Side-chain swaps in a minibinder against a DjlA domain protein

The target was the co-chaperone DjlA N-terminal domain-containing protein from a Flavobacteriales bacterium.

Target sequence: MNTGTNERATDLTYEDRYRSLGYLFYSIAACDRSIIQAEIDALKEMTARHWLMEDRSYDELGIESARYIDIAFDHALEQRLSSKDAYARFVEDQLREPRRFDGWTKSLILRTAVEIAKASGSVNRAEAMRIGDLQKLLGLHHA

Starting binder sequence: MTEREFFRIAYSVAAAFAEKYGLTAFEIHEAWELAEEKKAKGELNYESIEEIGREIVERALRQ

All structures and effects on binding were computed rather than measured.

The first design swapped the binder's glutamate 19 to arginine, and its predicted affinity roughly equaled that of the start. Glu19, in helix 1, had rested against the target's His142. The arginine could not be placed reliably, so contacts offered no explanation. The starting binder remained the working design.

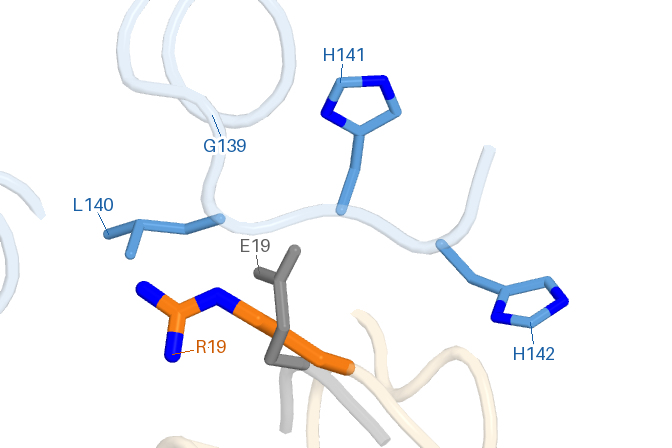
Glutamate 19 to arginine, with the old side chain in gray, the new one in orange, and target residues Gly139 through His142 in blue. In every panel, a dashed line is a polar contact in that particular model; the text counts only contacts that most of the models share.

Swapping arginine 8 to tyrosine and alanine 25 to threonine was predicted to disfavor binding. Arg8, in helix 1, had formed a salt bridge with target Glu54 and leaned on target Trp104. In helix 2, the backbone of Ala25 had hydrogen bonded to target Gln135. Neither replacement had a dependable pose, and either could have been responsible. Both were dropped.

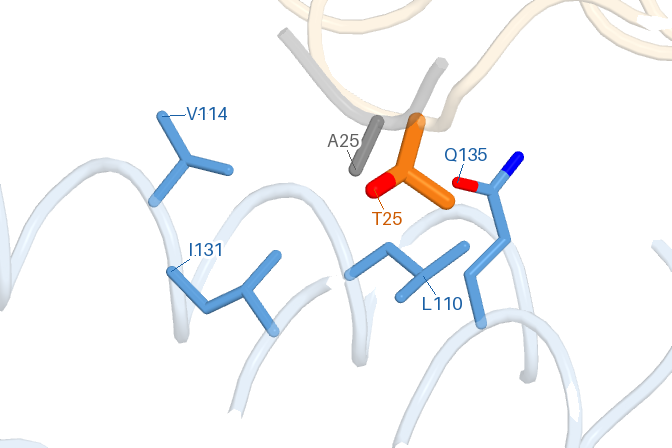
Alanine 25 to threonine, overlaid on the earlier pose near target Leu110, Val114, Ile131 and Gln135.

Introducing alanine 10 to isoleucine and glutamate 19 to leucine gave an improvement in predicted binding. Position 19 traded target His142 for Leu140, a natural partner for a nonpolar side chain. Position 10 had no lasting target contact before or after. Elsewhere in helix 1, Glu3 gained contact with target Met53, and Phe7 with target His50 and Met53, while binder Arg4 and His29 lost some packing. The credit could not be divided, and both swaps entered the working design.

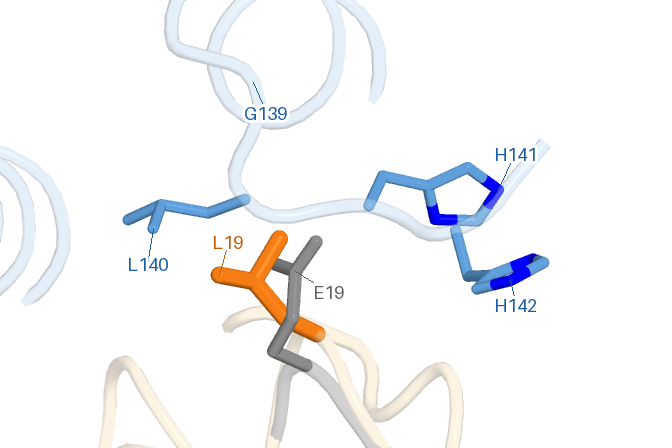
Glutamate 19 to leucine, beside target Gly139, Leu140, His141 and His142.

With arginine 4 to glutamate and tyrosine 11 to leucine, predicted affinity trailed that of the working design. Arg4 had touched target Met53 and held target Glu54 by both side chain and backbone. Tyr11, further along helix 1, had nestled among target Trp104, Ser107, Leu108 and Arg111, hydrogen bonding to the last. The new pose was uncertain, but leucine lacks the ring and hydroxyl for that role, which may have contributed. Neither swap was kept.

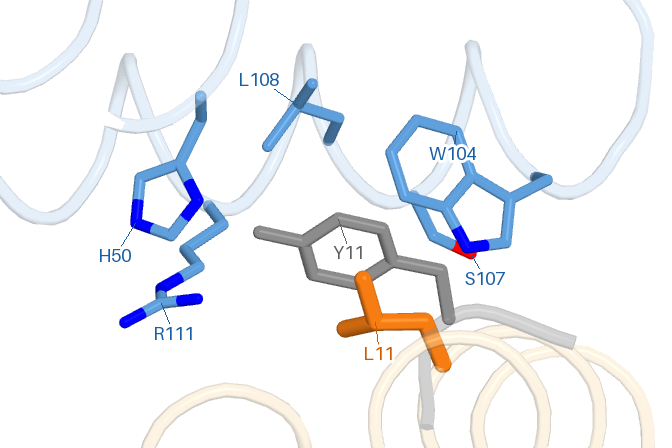
Tyrosine 11 to leucine, among target His50, Trp104, Ser107, Leu108 and Arg111.

Phenylalanine 26 to asparagine, in binder helix 2, strongly disfavored modelled binding. The ring had occupied a hydrophobic patch made of target Val114, Val123, Ala128 and Ile131. No trustworthy pose emerged, but a small polar amide would presumably cover that surface poorly. Phe26 stayed.

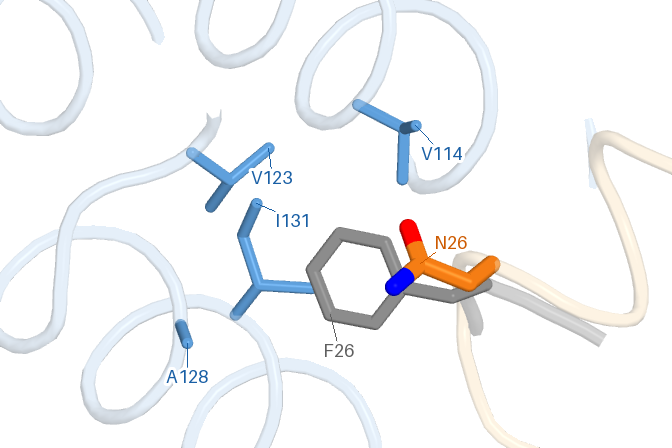
Phenylalanine 26 to asparagine, overlaid on the earlier pose with target Val114, Val123, Ala128 and Ile131.

Changing alanine 25 to glycine brought a large decline in predicted binding. In the working design, Ala25 touched target Leu110 as well as bonding to target Gln135. Glycine can make the same backbone bond, so the likelier costs were the missing methyl group and a floppier helix, although the variant's pose was too uncertain to confirm this. The alanine was retained.

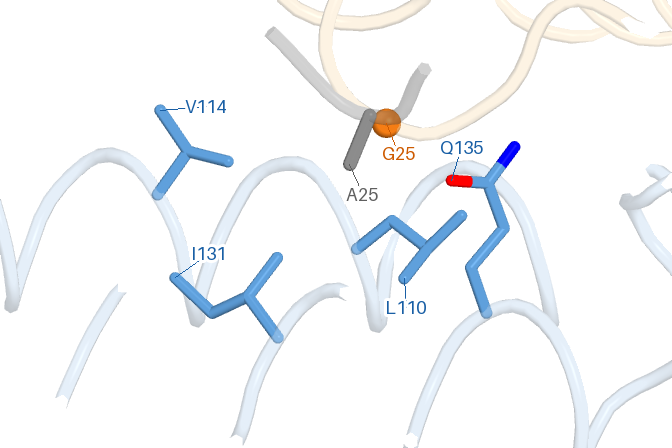
Alanine 25 to glycine, overlaid on the earlier pose with target Leu110, Val114, Ile131 and Gln135.

The affinity computed for leucine 23 to phenylalanine plus alanine 25 to leucine fell far below that of the working design. Leu23, in the binder's loop, and Ala25 had both bonded to target Gln135 through their backbones. Bulkier side chains may have obstructed that close approach, but neither could be positioned with confidence or blamed individually. Both were discarded.

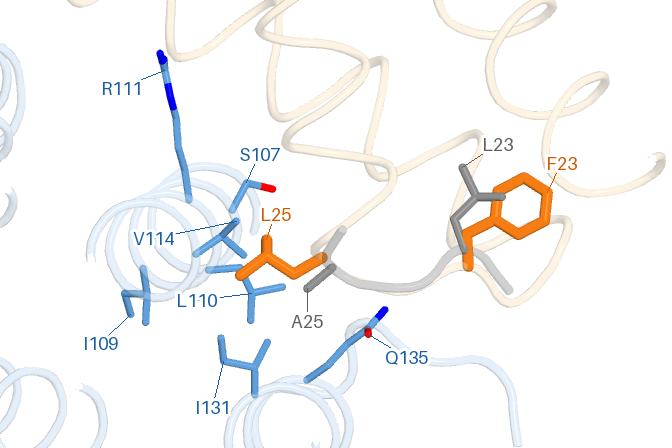
Leucine 23 to phenylalanine and alanine 25 to leucine, overlaid on the earlier pose near target Leu110, Val114, Ile131 and Gln135.

Arginine 8 to histidine was predicted to disfavor binding. Histidine still lay against target Trp104, but the salt bridge to target Glu54 became a hydrogen bond, and binder Tyr11 lost its backbone bond to target Ser107. This suggested that a long, positive side chain suited the spot better. Arg8 stayed.

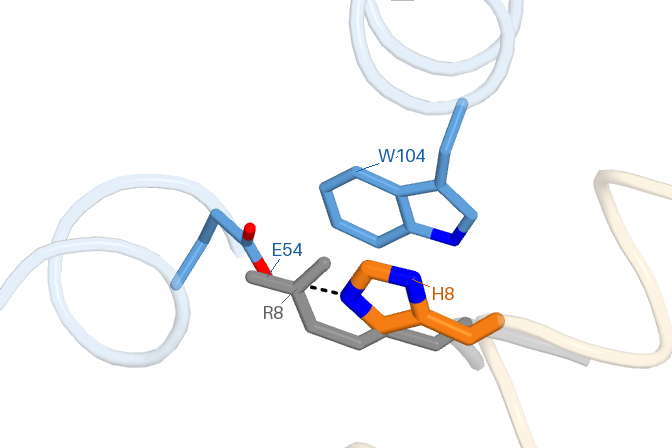
Arginine 8 to histidine, with target Glu54 and Trp104.

Swapping leucine 19 to arginine produced an improvement in modelled binding. Leucine had sat against target Leu140, whereas arginine only grazed target Gly139 through Ala143. Helix 1 gained contacts with target Gly103 and Trp104 and lost others with His50 and Met53, which did not clearly explain the gain. Arginine here had been neutral in the starting binder, so its value may have depended on binder Ile10. Arg19 was carried forward.

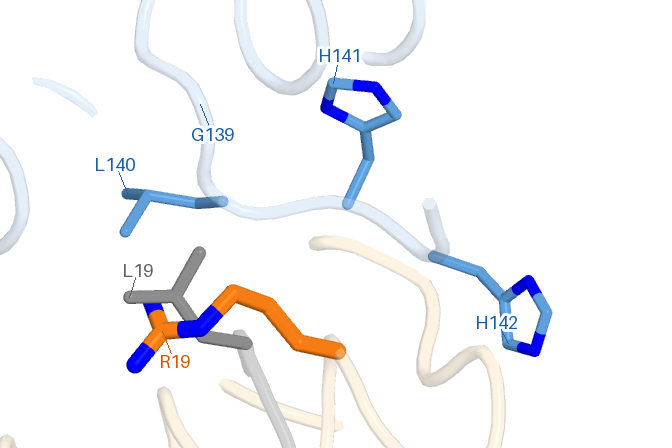
Leucine 19 to arginine, alongside target Gly139 through His142.

The predicted affinity conferred by alanine 18 to glutamine far exceeded that of the working design. Alanine, in helix 1, had scarcely reached the target's terminal loop, while the longer glutamine settled against its Leu140. Binder Glu3 and Arg4 also regained target Met53, and Arg4 bonded to the backbone of target Glu54, as the recently gained Gly103 and Trp104 contacts disappeared. The added reach may have helped seat the whole helix. Gln18 joined the working design.

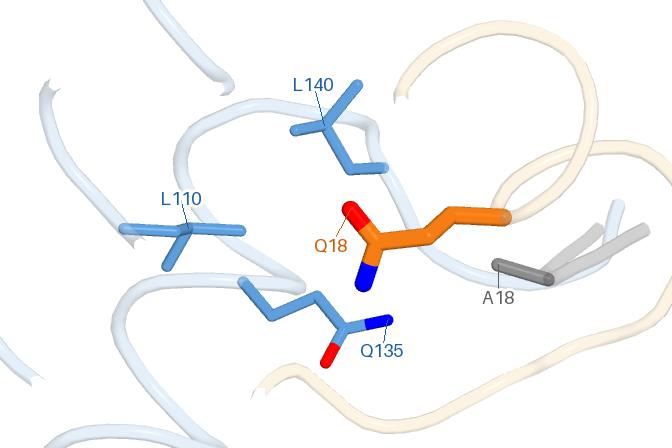
Alanine 18 to glutamine, with target Leu110, Gln135 and Leu140.

Leucine 23 to tyrosine together with phenylalanine 26 to serine heavily disfavored computed binding. The original residues had supplied a backbone bond to target Gln135 and the ring covering the patch around target Val114. No reliable pose was found. The result echoed the earlier polar swap at position 26, though the tyrosine could also have hurt. Neither was adopted.

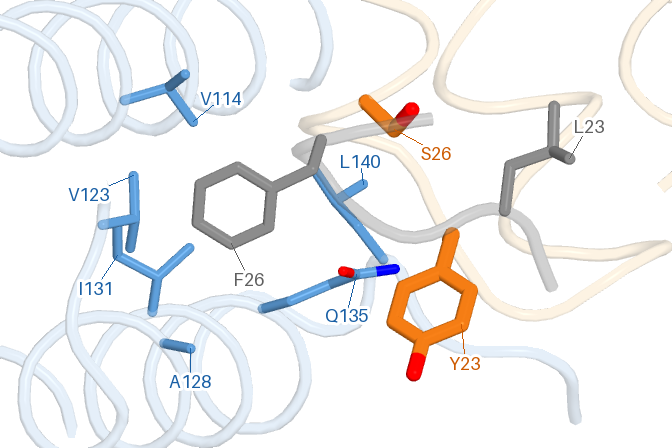
Leucine 23 to tyrosine and phenylalanine 26 to serine, overlaid on the earlier pose near target Val114, Val123, Ile131 and Gln135.

Introducing phenylalanine 7 to histidine led to a steep decline in predicted binding. Phe7 had lain against target His50, but histidine merely brushed target Glu54. Binder Arg4, Tyr11 and Ala15 also lost packing with target Met53, Arg111 and Gly103, respectively. The smaller, more polar ring probably supported helix 1 less well, and it was rejected.

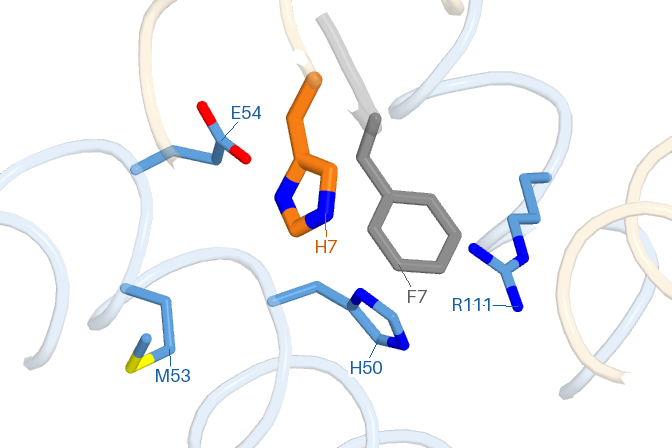
Phenylalanine 7 to histidine, near target His50, Met53, Glu54 and Arg111.

With phenylalanine 7 to tryptophan and glutamate 36 to aspartate, expected affinity exceeded that of the working design. The broader ring spanned target His50 and Met53. In helix 2, Glu36 had engaged target Arg49, His50 and Arg111, whereas the shorter aspartate kept only the Arg111 salt bridge. Binder Tyr11 and Trp32 gained packing against target His50 and Val114, respectively, though binder Gln18 left target Leu140. Better aromatic packing plausibly outweighed the losses, and both swaps were carried forward.

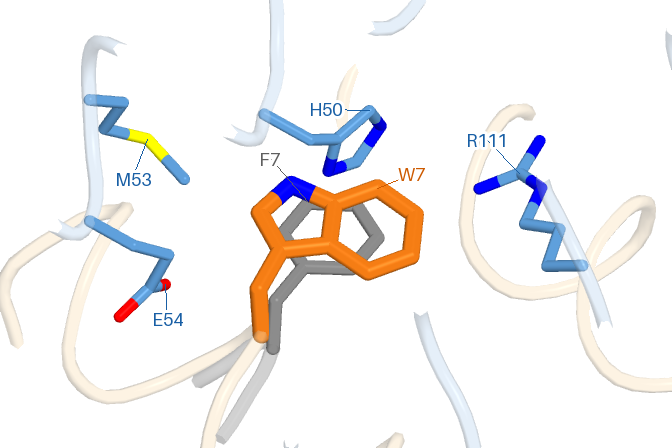
Phenylalanine 7 to tryptophan, near target His50, Met53, Glu54 and Arg111.

Arginine 4 to glutamate, on its own, had an essentially neutral influence on predicted binding. It replaced the bonds to target Glu54 with a nearby like charge, normally a penalty. Binder Arg8 picked up a hydrogen bond to the Glu54 backbone, perhaps compensating. The working design was unchanged.

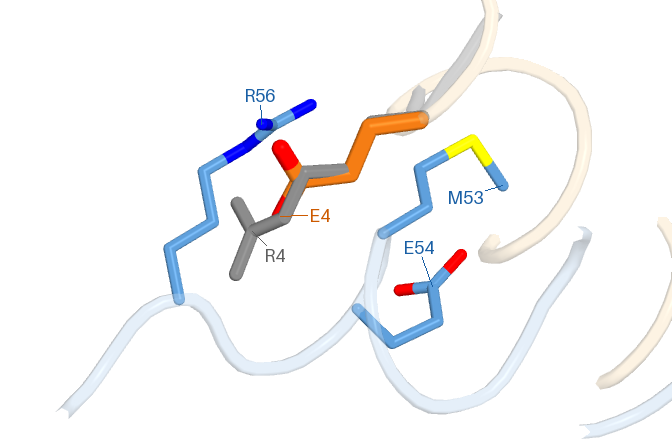
Arginine 4 to glutamate, with target Met53, Glu54 and Arg56.

Changing arginine 4 to glutamine gave no real shift in modelled binding. Glutamine preserved the hydrogen bond to the backbone of target Glu54 without the salt bridge, again suggesting that this charge pair was dispensable. Arg4 remained.

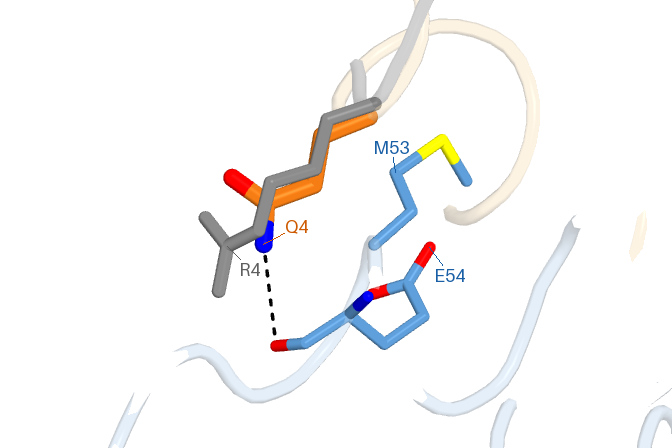
Arginine 4 to glutamine, with target Met53 and Glu54.

The affinity predicted for arginine 4 to glutamate plus tryptophan 7 to phenylalanine lagged far behind that of the working design. Glu4 hardly met the target. Phe7 touched target His50, Glu54, Trp104 and Leu108 but not Met53, while binder Glu3 also lost Met53 and binder Tyr11 lost His50. Since Glu4 alone had been neutral, the result pointed to the loss of tryptophan, at least in that background. Both swaps were dropped.

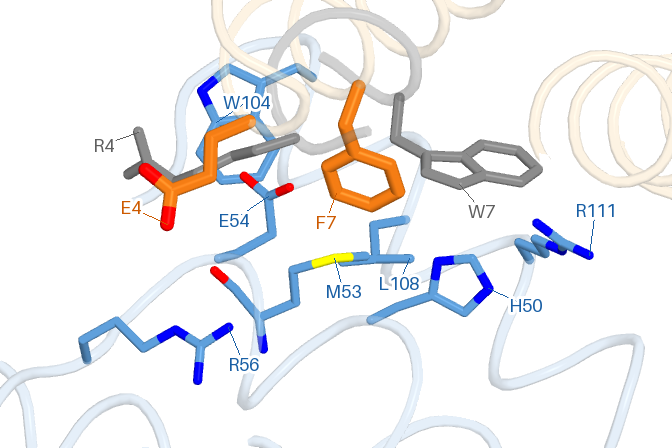
Arginine 4 to glutamate and tryptophan 7 to phenylalanine, near target His50, Met53, Glu54, Trp104 and Leu108.

Tyrosine 11 to methionine was predicted to disfavor binding sharply. Methionine retained contact with target Trp104 and Ser107, but gave up the hydrogen bonds to target His50 and Arg111 and the packing against those residues and Leu108. A flexible chain without a hydroxyl apparently could not bridge these target helices, consistent with the earlier design containing Leu11. Tyr11 stayed.

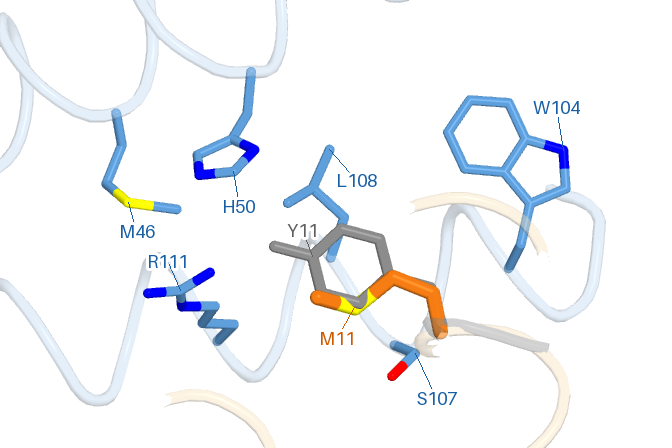
Tyrosine 11 to methionine, among target His50, Trp104, Ser107, Leu108 and Arg111.

Introducing arginine 8 to tyrosine and threonine 24 to leucine gave a large decline in computed binding. Arg8 had engaged target Glu54 and Trp104, while Thr24, in the binder's loop, only skimmed target Gln135. Losing the salt bridge would fit the other swaps at position 8, but the pose was unresolved and the leucine may have shared the blame. Neither was kept.

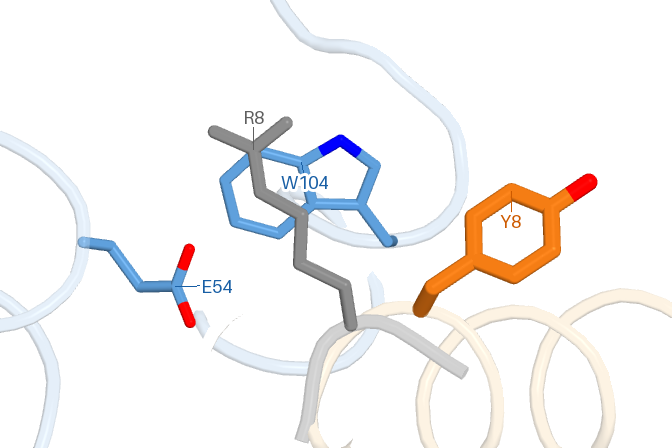
Arginine 8 to tyrosine, overlaid on the earlier pose with target Glu54 and Trp104.

The best design overall carried Trp7, Ile10, Gln18, Arg19 and Asp36. Its predicted binding was far better than that of the start, and its interface was modelled with confidence.

Final binder sequence: MTEREFWRIIYSVAAAFQRKYGLTAFEIHEAWELADEKKAKGELNYESIEEIGREIVERALRQ

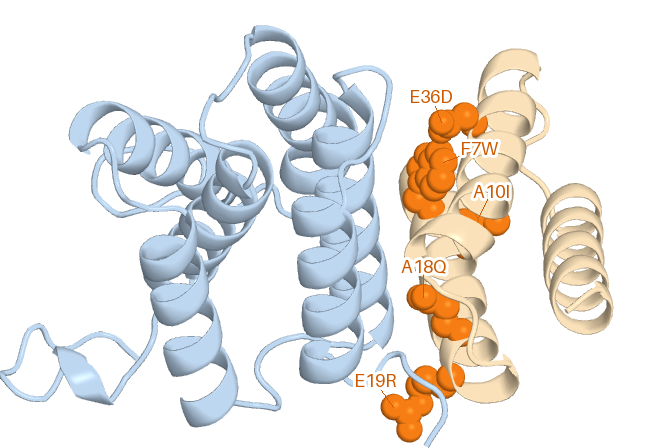
The whole final complex, with the target in pale blue, the binder in pale orange and the side chains that differ from the start as orange spheres.

Taken together, the predictions favored a binder anchored by aromatic side chains: tryptophan at 7 across target His50 and Met53, tyrosine at 11 bonding to target His50 and Arg111, and phenylalanine at 26 on the hydrophobic patch around target Val114. They also favored arginine at 8 for target Glu54 and Trp104, and alanine at 25, where the binder's backbone met target Gln135. Glutamine at 18 and arginine at 19 helped near the target's terminal loop, with Ile10 present. Binder His29, Trp32 and Asp36 lined the target helix from Leu110 to Lys118, though none was tested alone, and position 4 tolerated neutral or acidic replacements. The predictions argued against smaller or nonaromatic side chains at the anchors, losing the charge at 8, and glycine at 25. On the weaker evidence of paired swaps, they also discouraged added bulk at positions 23 to 25.